The target is a bacterial anti-sigma factor antagonist. Its site is a largely helical surface where hydrophobic side chains lie among polar and charged ones, and the binder is a nanobody. The structures and binding effects described here all come from computational prediction, not experiment.

Target sequence: MNIQVTPLDQDGNIIGLTFEGRLDAASREMAKAELHRQLATPATTLVIDMSGIPFVDSSGLSALVSGLRVAREQGKDIVLVHPNKQAQMIFDLTMMDRVFSIYPSMEVALEHLHAS

Starting nanobody: QVQLVESGGGLVQAGGSLRLSCAASGYTGDLDVTGWYRQAPGKERELVAGINGLFDRIYYADSVKGRFTISRDNAKNTVYLQMNSLKPEDTAVYYCAAVPDVSELLRYWGQGTQVTVSS

In silico complex, binder last:
């Protein structure tokens, strides 16, 4: 698992996290730690680009769930971009697709965030 | 072993009401995710209403907002769907579903209960 951090606005309020590799038991603690690290900054919104994630299991999902709980406790948010079909099935199964804001592309996500 | 048993389906005239119940057994904790799905003949099964208990989020399909109310009684491990102002297009088999623990990624289904709304 590799995670690239990119500011998506000039003020550092929106931070992009590009995930590359499996989101599973082997990457859970790294993913959780990076989400928590970014939520400790002034950023109000984390945007997770999932286009590089080929597979998500229950351990990987728990990292995303942990991150969102921490974000919501601080009045912050985590949004998801471009999950593959396997990840979408996991979100559907757990109704996390009704909890996370999920967008088909970075462009759509940024349009929605700028309209708020 | 988790089992889900629906009740409360039947035949009702348009504008009428029904209350569906789904009793869960074989699980002693609170259910993480619960929901009601429906499937009309020749159509795909669709989520009608759901409760994500991990985030206290309730979902309704646009076609039922304002008419249907999902609720649960944790003491009885029972999930309800109150259906008001019923329309013929609400005619379907209604299925209860639950994911007791999201870490197991296993969704359980009830047997389904028929709801028929006559014009």
């Amino acid at each position: 698992m590799n995670i690239q951090v990119t500011p998506l606005d000039q003020d550092g309020n929106i931070i992009g996290l590009t995930f590359e590799g499996r989101l599973d038991a082997a990457s859970r603690e790294m993913a959780k730690a990076e989400l928590h690290r970014q939520l400790a900054t002034p950023a109000t919104t984390l945007v997770i680009d999932m286009s590089g994630i080929p597979f998500v299991d229950s351990s990987g999902l728990s990292a995303l769930v942990s991150g969102l709980r921490v974000a919501r406790e601080q009045g912050k948010d985590i949004v998801l971009v471009h999950p593959n079909k396997q990840a979408q099935m996991i979100f559907d199964l757990t109704m996390m697709d009704r909890v996370f804001s999920i967008y088909p592309s970075m462009e759509v996500a940024l349009e929605h965030l700028h309209a708020s | 072993q988790v089992q889900l048993v629906e009740s409360g389906g039947g035949l009702v005239q348009a504008g009428g009401s029904l209350r569906l119940s789904c009793a869960a057994s074989g699980y002693t904790g609170d259910l993480d995710v619960t929901g009601w799905y429906r499937q009309a003949p020749g159509k795909e099964r669709e989520l009608v209403a759901g409760i994500n208990g991990l985030f206290d989020r309730i979902y309704y399909a646009d076609s039922v907002k304002g008419r249907f109310t999902i609720s649960r009684d944790n003491a009885k491990n029972t999930v309800y769907l109150q259906m008001n102002s019923l329309k013929p297009e609400d005619t379907a088999v209604y299925y209860c579903a639950a994911v007791p623990d999201v870490s197991e990624l296993l969704r359980y289904w009830g047997q389904g209960t028929q709801v028929t709304v006559s014009s």

Numbering is sequential along each chain, not by an antibody scheme. Every trial mutates the nanobody and is compared with the parent sequence, the best design so far.

Problem: What happens when asparagine 52 to aspartate and leucine 54 to phenylalanine are combined in CDR2?

Solution: Binding is predicted to be greatly impaired, and no reliable complex emerges. Asn52 hydrogen bonds to the backbone of target Thr94, while Leu54's backbone bonds to target Arg69. Aspartate lacks asparagine's donor group, a possible cause, though the bulkier phenylalanine may contribute.

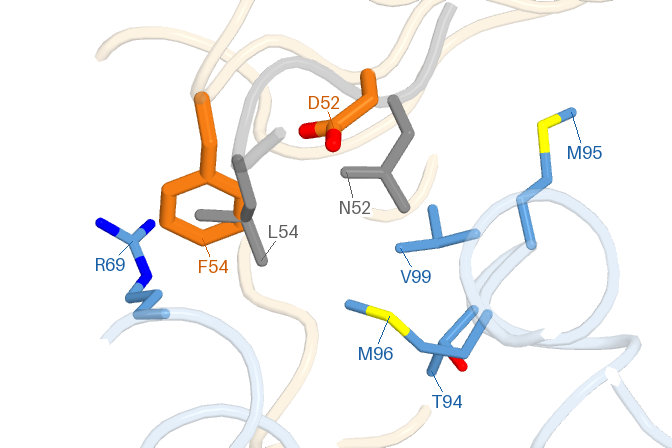
Asparagine 52 to aspartate and leucine 54 to phenylalanine, overlaid on the parent pose near target Arg69 and Thr94, with old side chains gray, new ones orange and target residues blue. Throughout, dashed lines are the polar contacts of just the one model drawn; a bond that most other predictions lack is treated as absent in the text.

Problem: How does arginine 107 to glutamine, in CDR3, fare?

Solution: Predicted binding is essentially unchanged, so the parent sequence stays. Glutamine gives up a salt bridge to target Asp92 but still rests against target Leu93, suggesting that the charge is dispensable here.

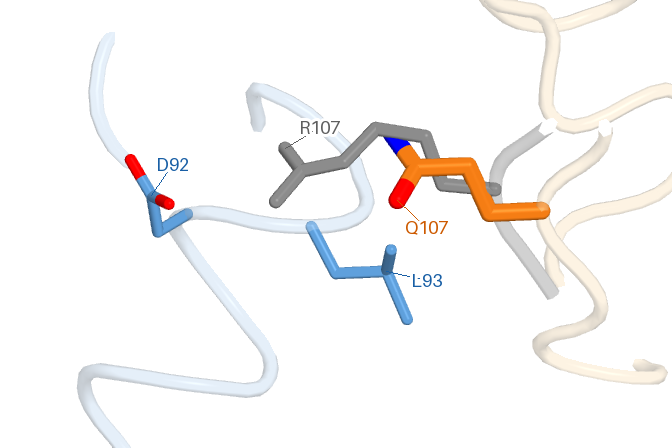
Arginine 107 to glutamine, beside target Asp92 and Leu93.

Problem: What about arginine 57 to glutamate, in CDR2, with arginine 107 to asparagine?

Solution: The pair is predicted to impair binding severely. Glu57 turns a like-charge encounter with target Arg72 into a salt bridge, but the short Asn107 loses target Asp92 and only grazes Leu93. The binder's Asn52 also loses its hydrogen bond, and Leu105 its Leu93 contact. The new charge pair apparently cannot compensate.

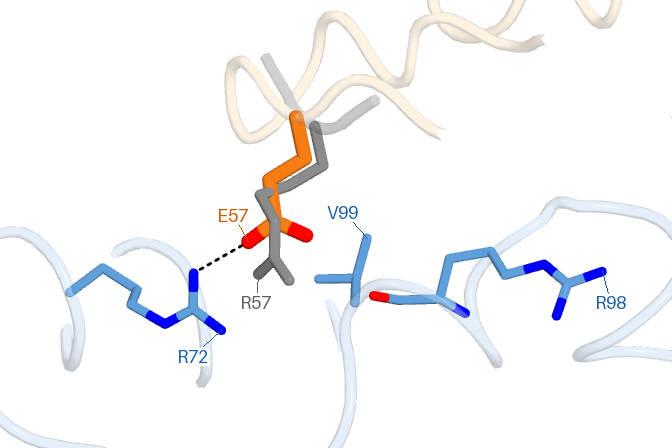
Arginine 57 to glutamate, near target Arg72, Arg98 and Val99.

Problem: What follows from valine 102 to phenylalanine and arginine 107 to alanine, both in CDR3?

Solution: A large impairment of binding is predicted, with no dependable placement. Val102 sits against target Thr94, where a ring may not fit, and alanine is probably too short to replace Arg107 at target Asp92 and Leu93.

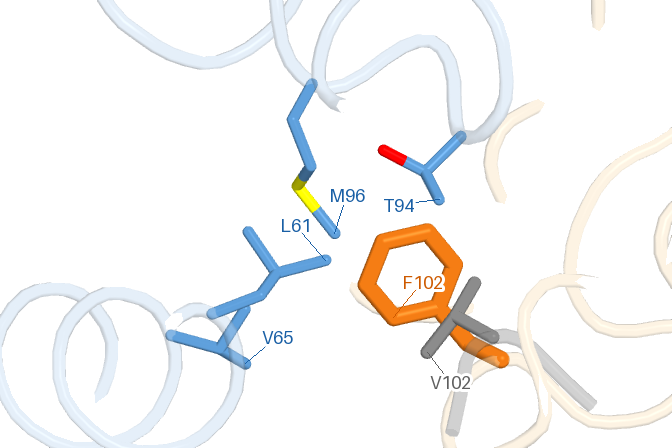
Valine 102 to phenylalanine, overlaid on the parent pose near target Leu61, Thr94 and Met96.

Problem: How does CDR2 respond to phenylalanine 55 to glycine with arginine 57 to lysine?

Solution: Predicted binding is far weaker, and the pose is uncertain. Phe55 lies against target Val65, Leu68, Arg69, Met96 and Val99. Since lysine keeps the charge at 57, stripping the ring from this hydrophobic patch is the likelier cause, though it is not isolated.

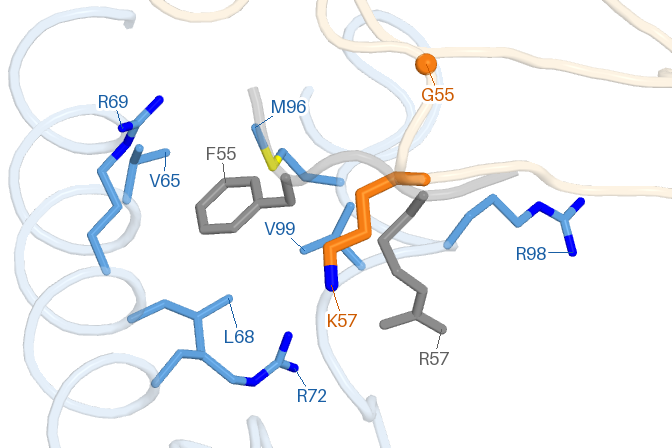
Phenylalanine 55 to glycine and arginine 57 to lysine, overlaid on the parent pose near target Val65, Arg72 and Val99.

Problem: And threonine 34 to lysine, in CDR1, with phenylalanine 55 to glutamine?

Solution: These mutations are predicted to impair binding heavily, leaving no trustworthy pose. Glutamine is a polar substitute for a ring in greasy surroundings, and lysine brings length and charge to a position that only brushes target Met95. Either could be responsible.

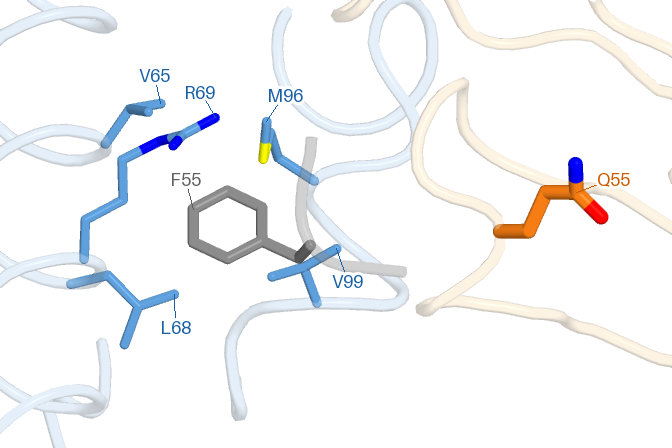
Phenylalanine 55 to glutamine, overlaid on the parent pose near target Val65, Leu68 and Met96.

Problem: What do leucine 105 to alanine and arginine 107 to serine do in CDR3?

Solution: Predicted binding falls sharply, and the nanobody cannot be reliably placed. Leu105 contacts target Ser58, Ile90 and Leu93, the last shared with Arg107. Shortening both probably leaves Leu93 uncovered.

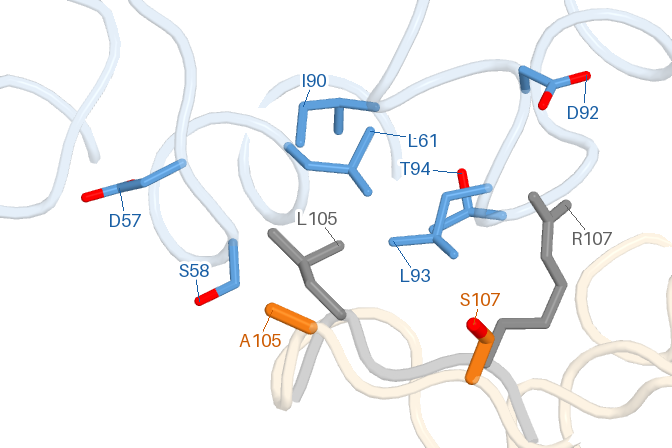
Leucine 105 to alanine and arginine 107 to serine, overlaid on the parent pose near target Ile90, Asp92 and Leu93.

Problem: What is the effect of threonine 34 to serine with phenylalanine 55 to tyrosine?

Solution: The pair is predicted to improve binding and becomes the parent sequence. Tyr55 keeps target Val65 and Met96, trades Leu68 and Val99 for Leu61 and Ser62, and hydrogen bonds to the Ser58 backbone, while its own backbone bonds to Arg69. Elsewhere, the binder's Arg57 gains target Met96 and Leu105 loses Ile90. Ser34 remains peripheral. A ring with a polar tip plausibly suits this patch, but the two mutations share the credit.

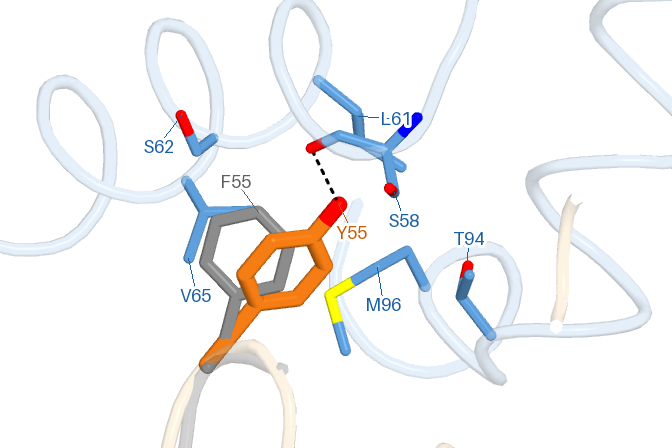
Phenylalanine 55 to tyrosine, with the old binder overlaid on the new pose near target Ser58, Leu61, Val65 and Met96.

Problem: How do asparagine 52 to valine and arginine 107 to histidine compare?

Solution: Binding is predicted to be much worse, without a credible pose. Valine's side chain cannot hydrogen bond to target Thr94. Histidine, shorter and mostly neutral, is unlikely to reproduce Arg107's salt bridge to target Asp92 or the bond it now makes to that residue's backbone.

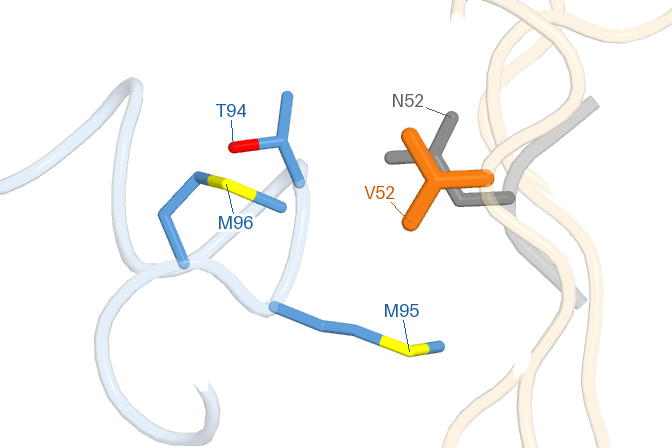
Asparagine 52 to valine, beside target Thr94, Met95 and Met96.

Problem: What comes of tyrosine 55 to glycine with leucine 106 to valine, in CDR3?

Solution: The prediction is a severe impairment of binding, with the pose unresolved. Leu106 only skims target Leu93, so losing tyrosine's ring and its bond to target Ser58 seems the more probable explanation.

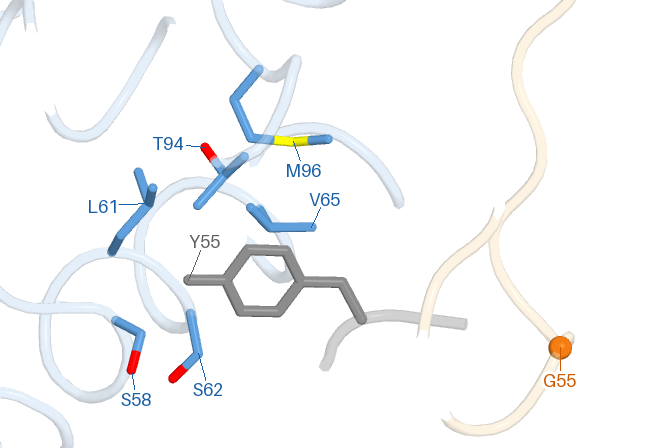
Tyrosine 55 to glycine, overlaid on the parent pose near target Ser58, Val65 and Met96.

Problem: What if leucine 105 to tyrosine accompanies leucine 106 to proline?

Solution: Together they are predicted to impair binding greatly. Leu105 nestles against target Met89 and Leu93, whereas Tyr105, like Pro106, hardly reaches Leu93. The binder's Arg57 also loses target Val99. The ring may fit poorly, or proline may reshape the loop.

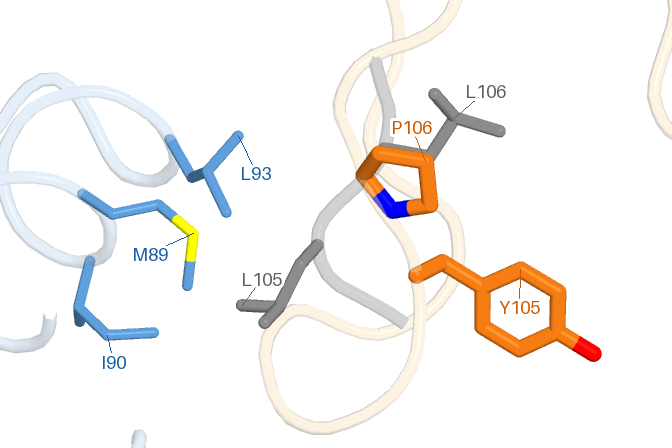
Leucine 105 to tyrosine and leucine 106 to proline, beside target Met89, Ile90 and Leu93.

Problem: How about leucine 105 to isoleucine with arginine 107 to tyrosine?

Solution: Predicted binding drops steeply, and no convincing complex forms. Isoleucine stays hydrophobic but branches closer to the backbone, while tyrosine cannot form a salt bridge with target Asp92. Both alter the side chains facing target Leu93, so shape may matter there.

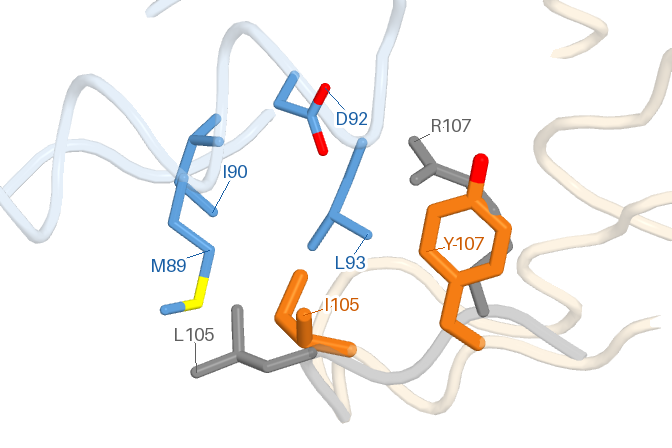
Leucine 105 to isoleucine and arginine 107 to tyrosine, overlaid on the parent pose near target Met89, Asp92 and Leu93.

Problem: What does serine 34 to valine do alone?

Solution: It is predicted to improve binding and is carried forward. Both residues make only glancing contact with target Met95, so contacts do not explain the gain. Valine, which favors beta strands, might steady the nanobody itself.

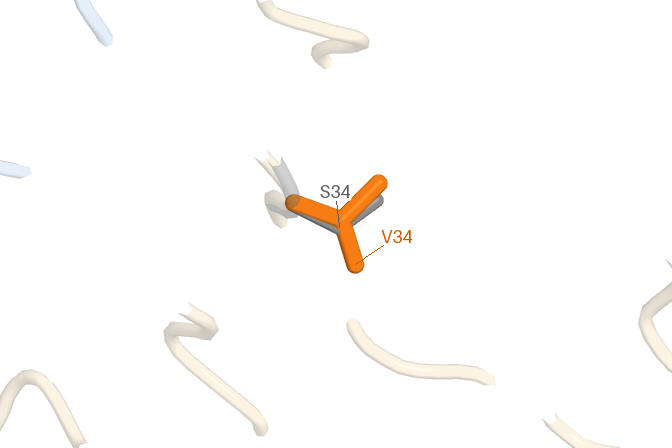
Serine 34 to valine, with no target residue close enough to draw.

Problem: What results from glycine 35 to arginine, in CDR1, with arginine 107 to tyrosine?

Solution: Binding is predicted to suffer badly, and the placement is unreliable. Gly35 lies at the fringe of target Met95, where arginine may find no room. Tyr107 also forfeits the charge pairing with target Asp92, so the cause is ambiguous.

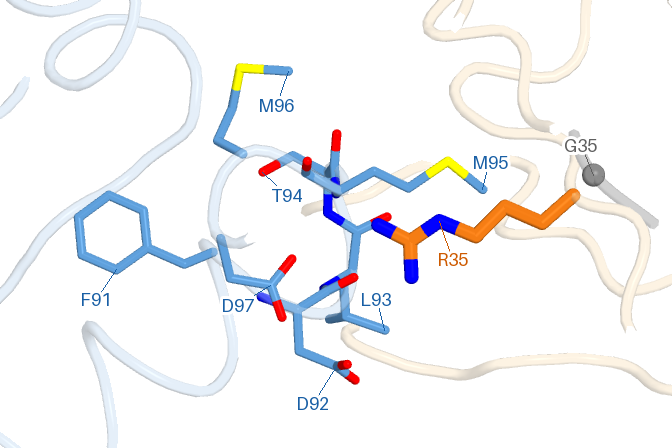
Glycine 35 to arginine, overlaid on the parent pose near target Thr94, Met95 and Asp97.

Problem: How do arginine 57 to leucine and tyrosine 59 to tryptophan, both in CDR2, perform?

Solution: Improved binding is predicted, making this the parent sequence. Leu57 keeps target Met96 and lets go of Val99, while removing a positive charge near target Arg69. Trp59 lies against target Arg98, as tyrosine did, and its hydrogen bond goes to that residue's backbone. Less repulsion and a broader ring could both help.

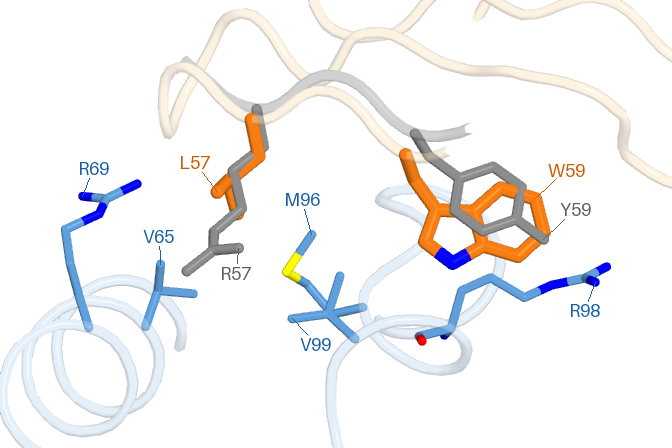
Arginine 57 to leucine and tyrosine 59 to tryptophan, near target Arg69, Met96 and Arg98.

Problem: What does arginine 107 to glycine change?

Solution: It is predicted to impair binding. Glycine holds neither target Asp92 nor Leu93, although the binder's Asn52 gains target Met96. Since glutamine was tolerated in the starting design, reaching Leu93 may matter more than the charge.

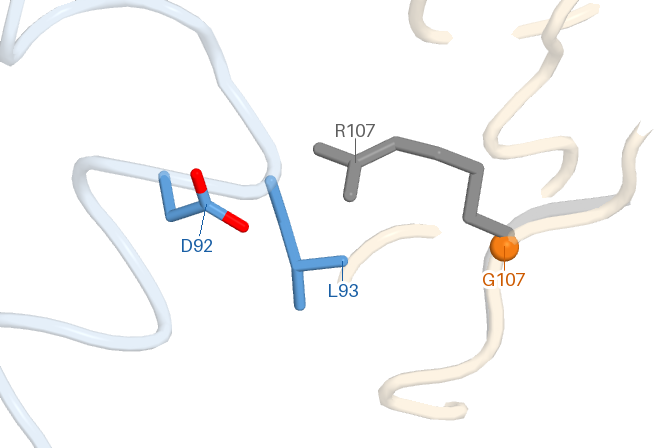
Arginine 107 to glycine, beside target Asp92 and Leu93.

Problem: What happens with valine 33 to asparagine, in CDR1, and asparagine 52 to aspartate?

Solution: Predicted binding weakens. Polar Asn33 loosens valine's contact with target Met95, and Asp52 touches target Thr94 without the backbone hydrogen bond. The binder's Tyr55 and Trp59 pick up Thr94 and Met95 respectively, apparently too little to compensate.

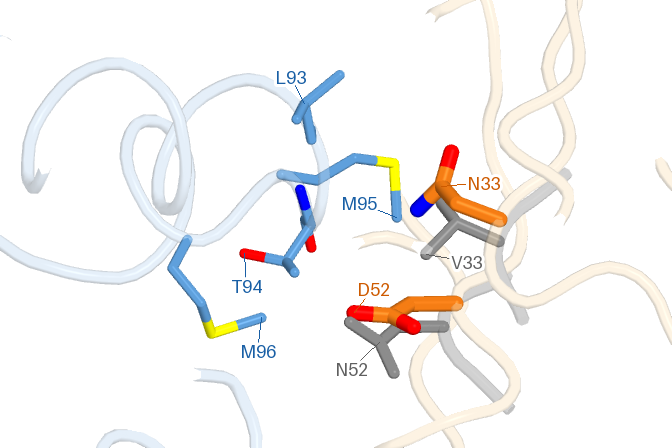
Valine 33 to asparagine and asparagine 52 to aspartate, near target Thr94 and Met95.

Problem: How does tyrosine 55 to aspartate fare?

Solution: This mutation is predicted to impair binding. Asp55 retains target Val65 and the backbone bond to Arg69, which the binder's Asp56 now also bonds through its backbone. Target Ser58, Leu61, Ser62 and Met96 are lost, suggesting that a small, charged side chain cannot fill this patch.

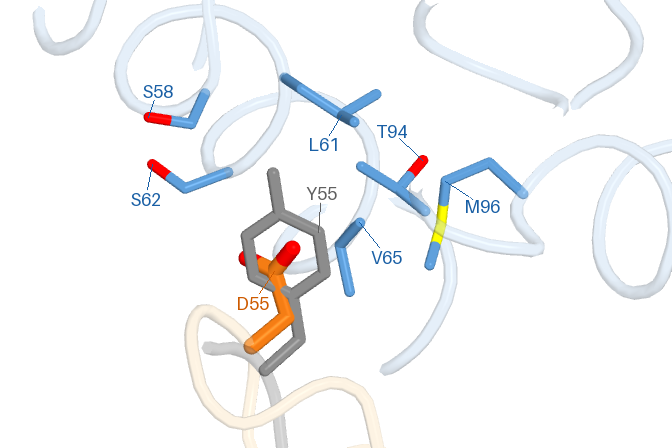
Tyrosine 55 to aspartate, near target Ser58, Leu61, Val65 and Met96.

The best design carries Val34, Tyr55, Leu57 and Trp59. It is predicted to bind far better than the starting nanobody, and its modelled interface is confident.

Final sequence: QVQLVESGGGLVQAGGSLRLSCAASGYTGDLDVVGWYRQAPGKERELVAGINGLYDLIWYADSVKGRFTISRDNAKNTVYLQMNSLKPEDTAVYYCAAVPDVSELLRYWGQGTQVTVSS

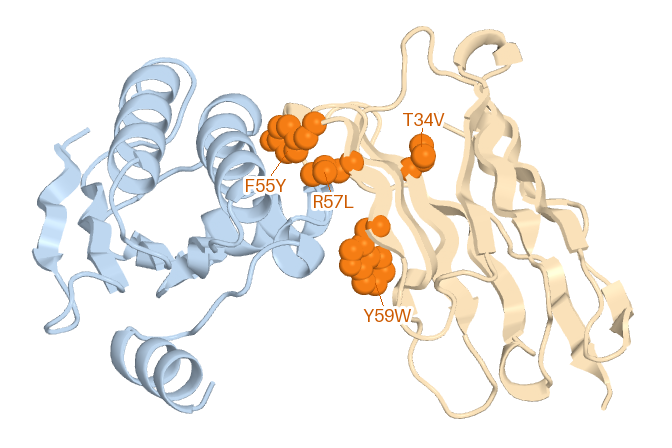
The final complex, with the target pale blue, the binder pale orange and side chains that differ from the start as orange spheres.

Against this target, the predictions favor an aromatic ring at binder position 55, with tyrosine covering target Leu61, Val65 and Met96 while bonding to Ser58. They favor leucine at 57 together with tryptophan at 59, facing target Met96 and Arg98, and valine over serine at 34. The best design keeps Asn52 bonded to the backbone of target Thr94, Val102 against Thr94, Val33 and framework Leu47 against Met95, and Leu105 against Met89 and Leu93. Position 107 appears to need a long, flexible side chain that reaches Leu93, such as arginine or glutamine.

The predictions argue against aspartate at 55 and glycine at 107. On the weaker evidence of paired mutations, they also discourage glycine or glutamine at 55, replacing Asn52 or Leu105, and adding bulk at 35 or 102.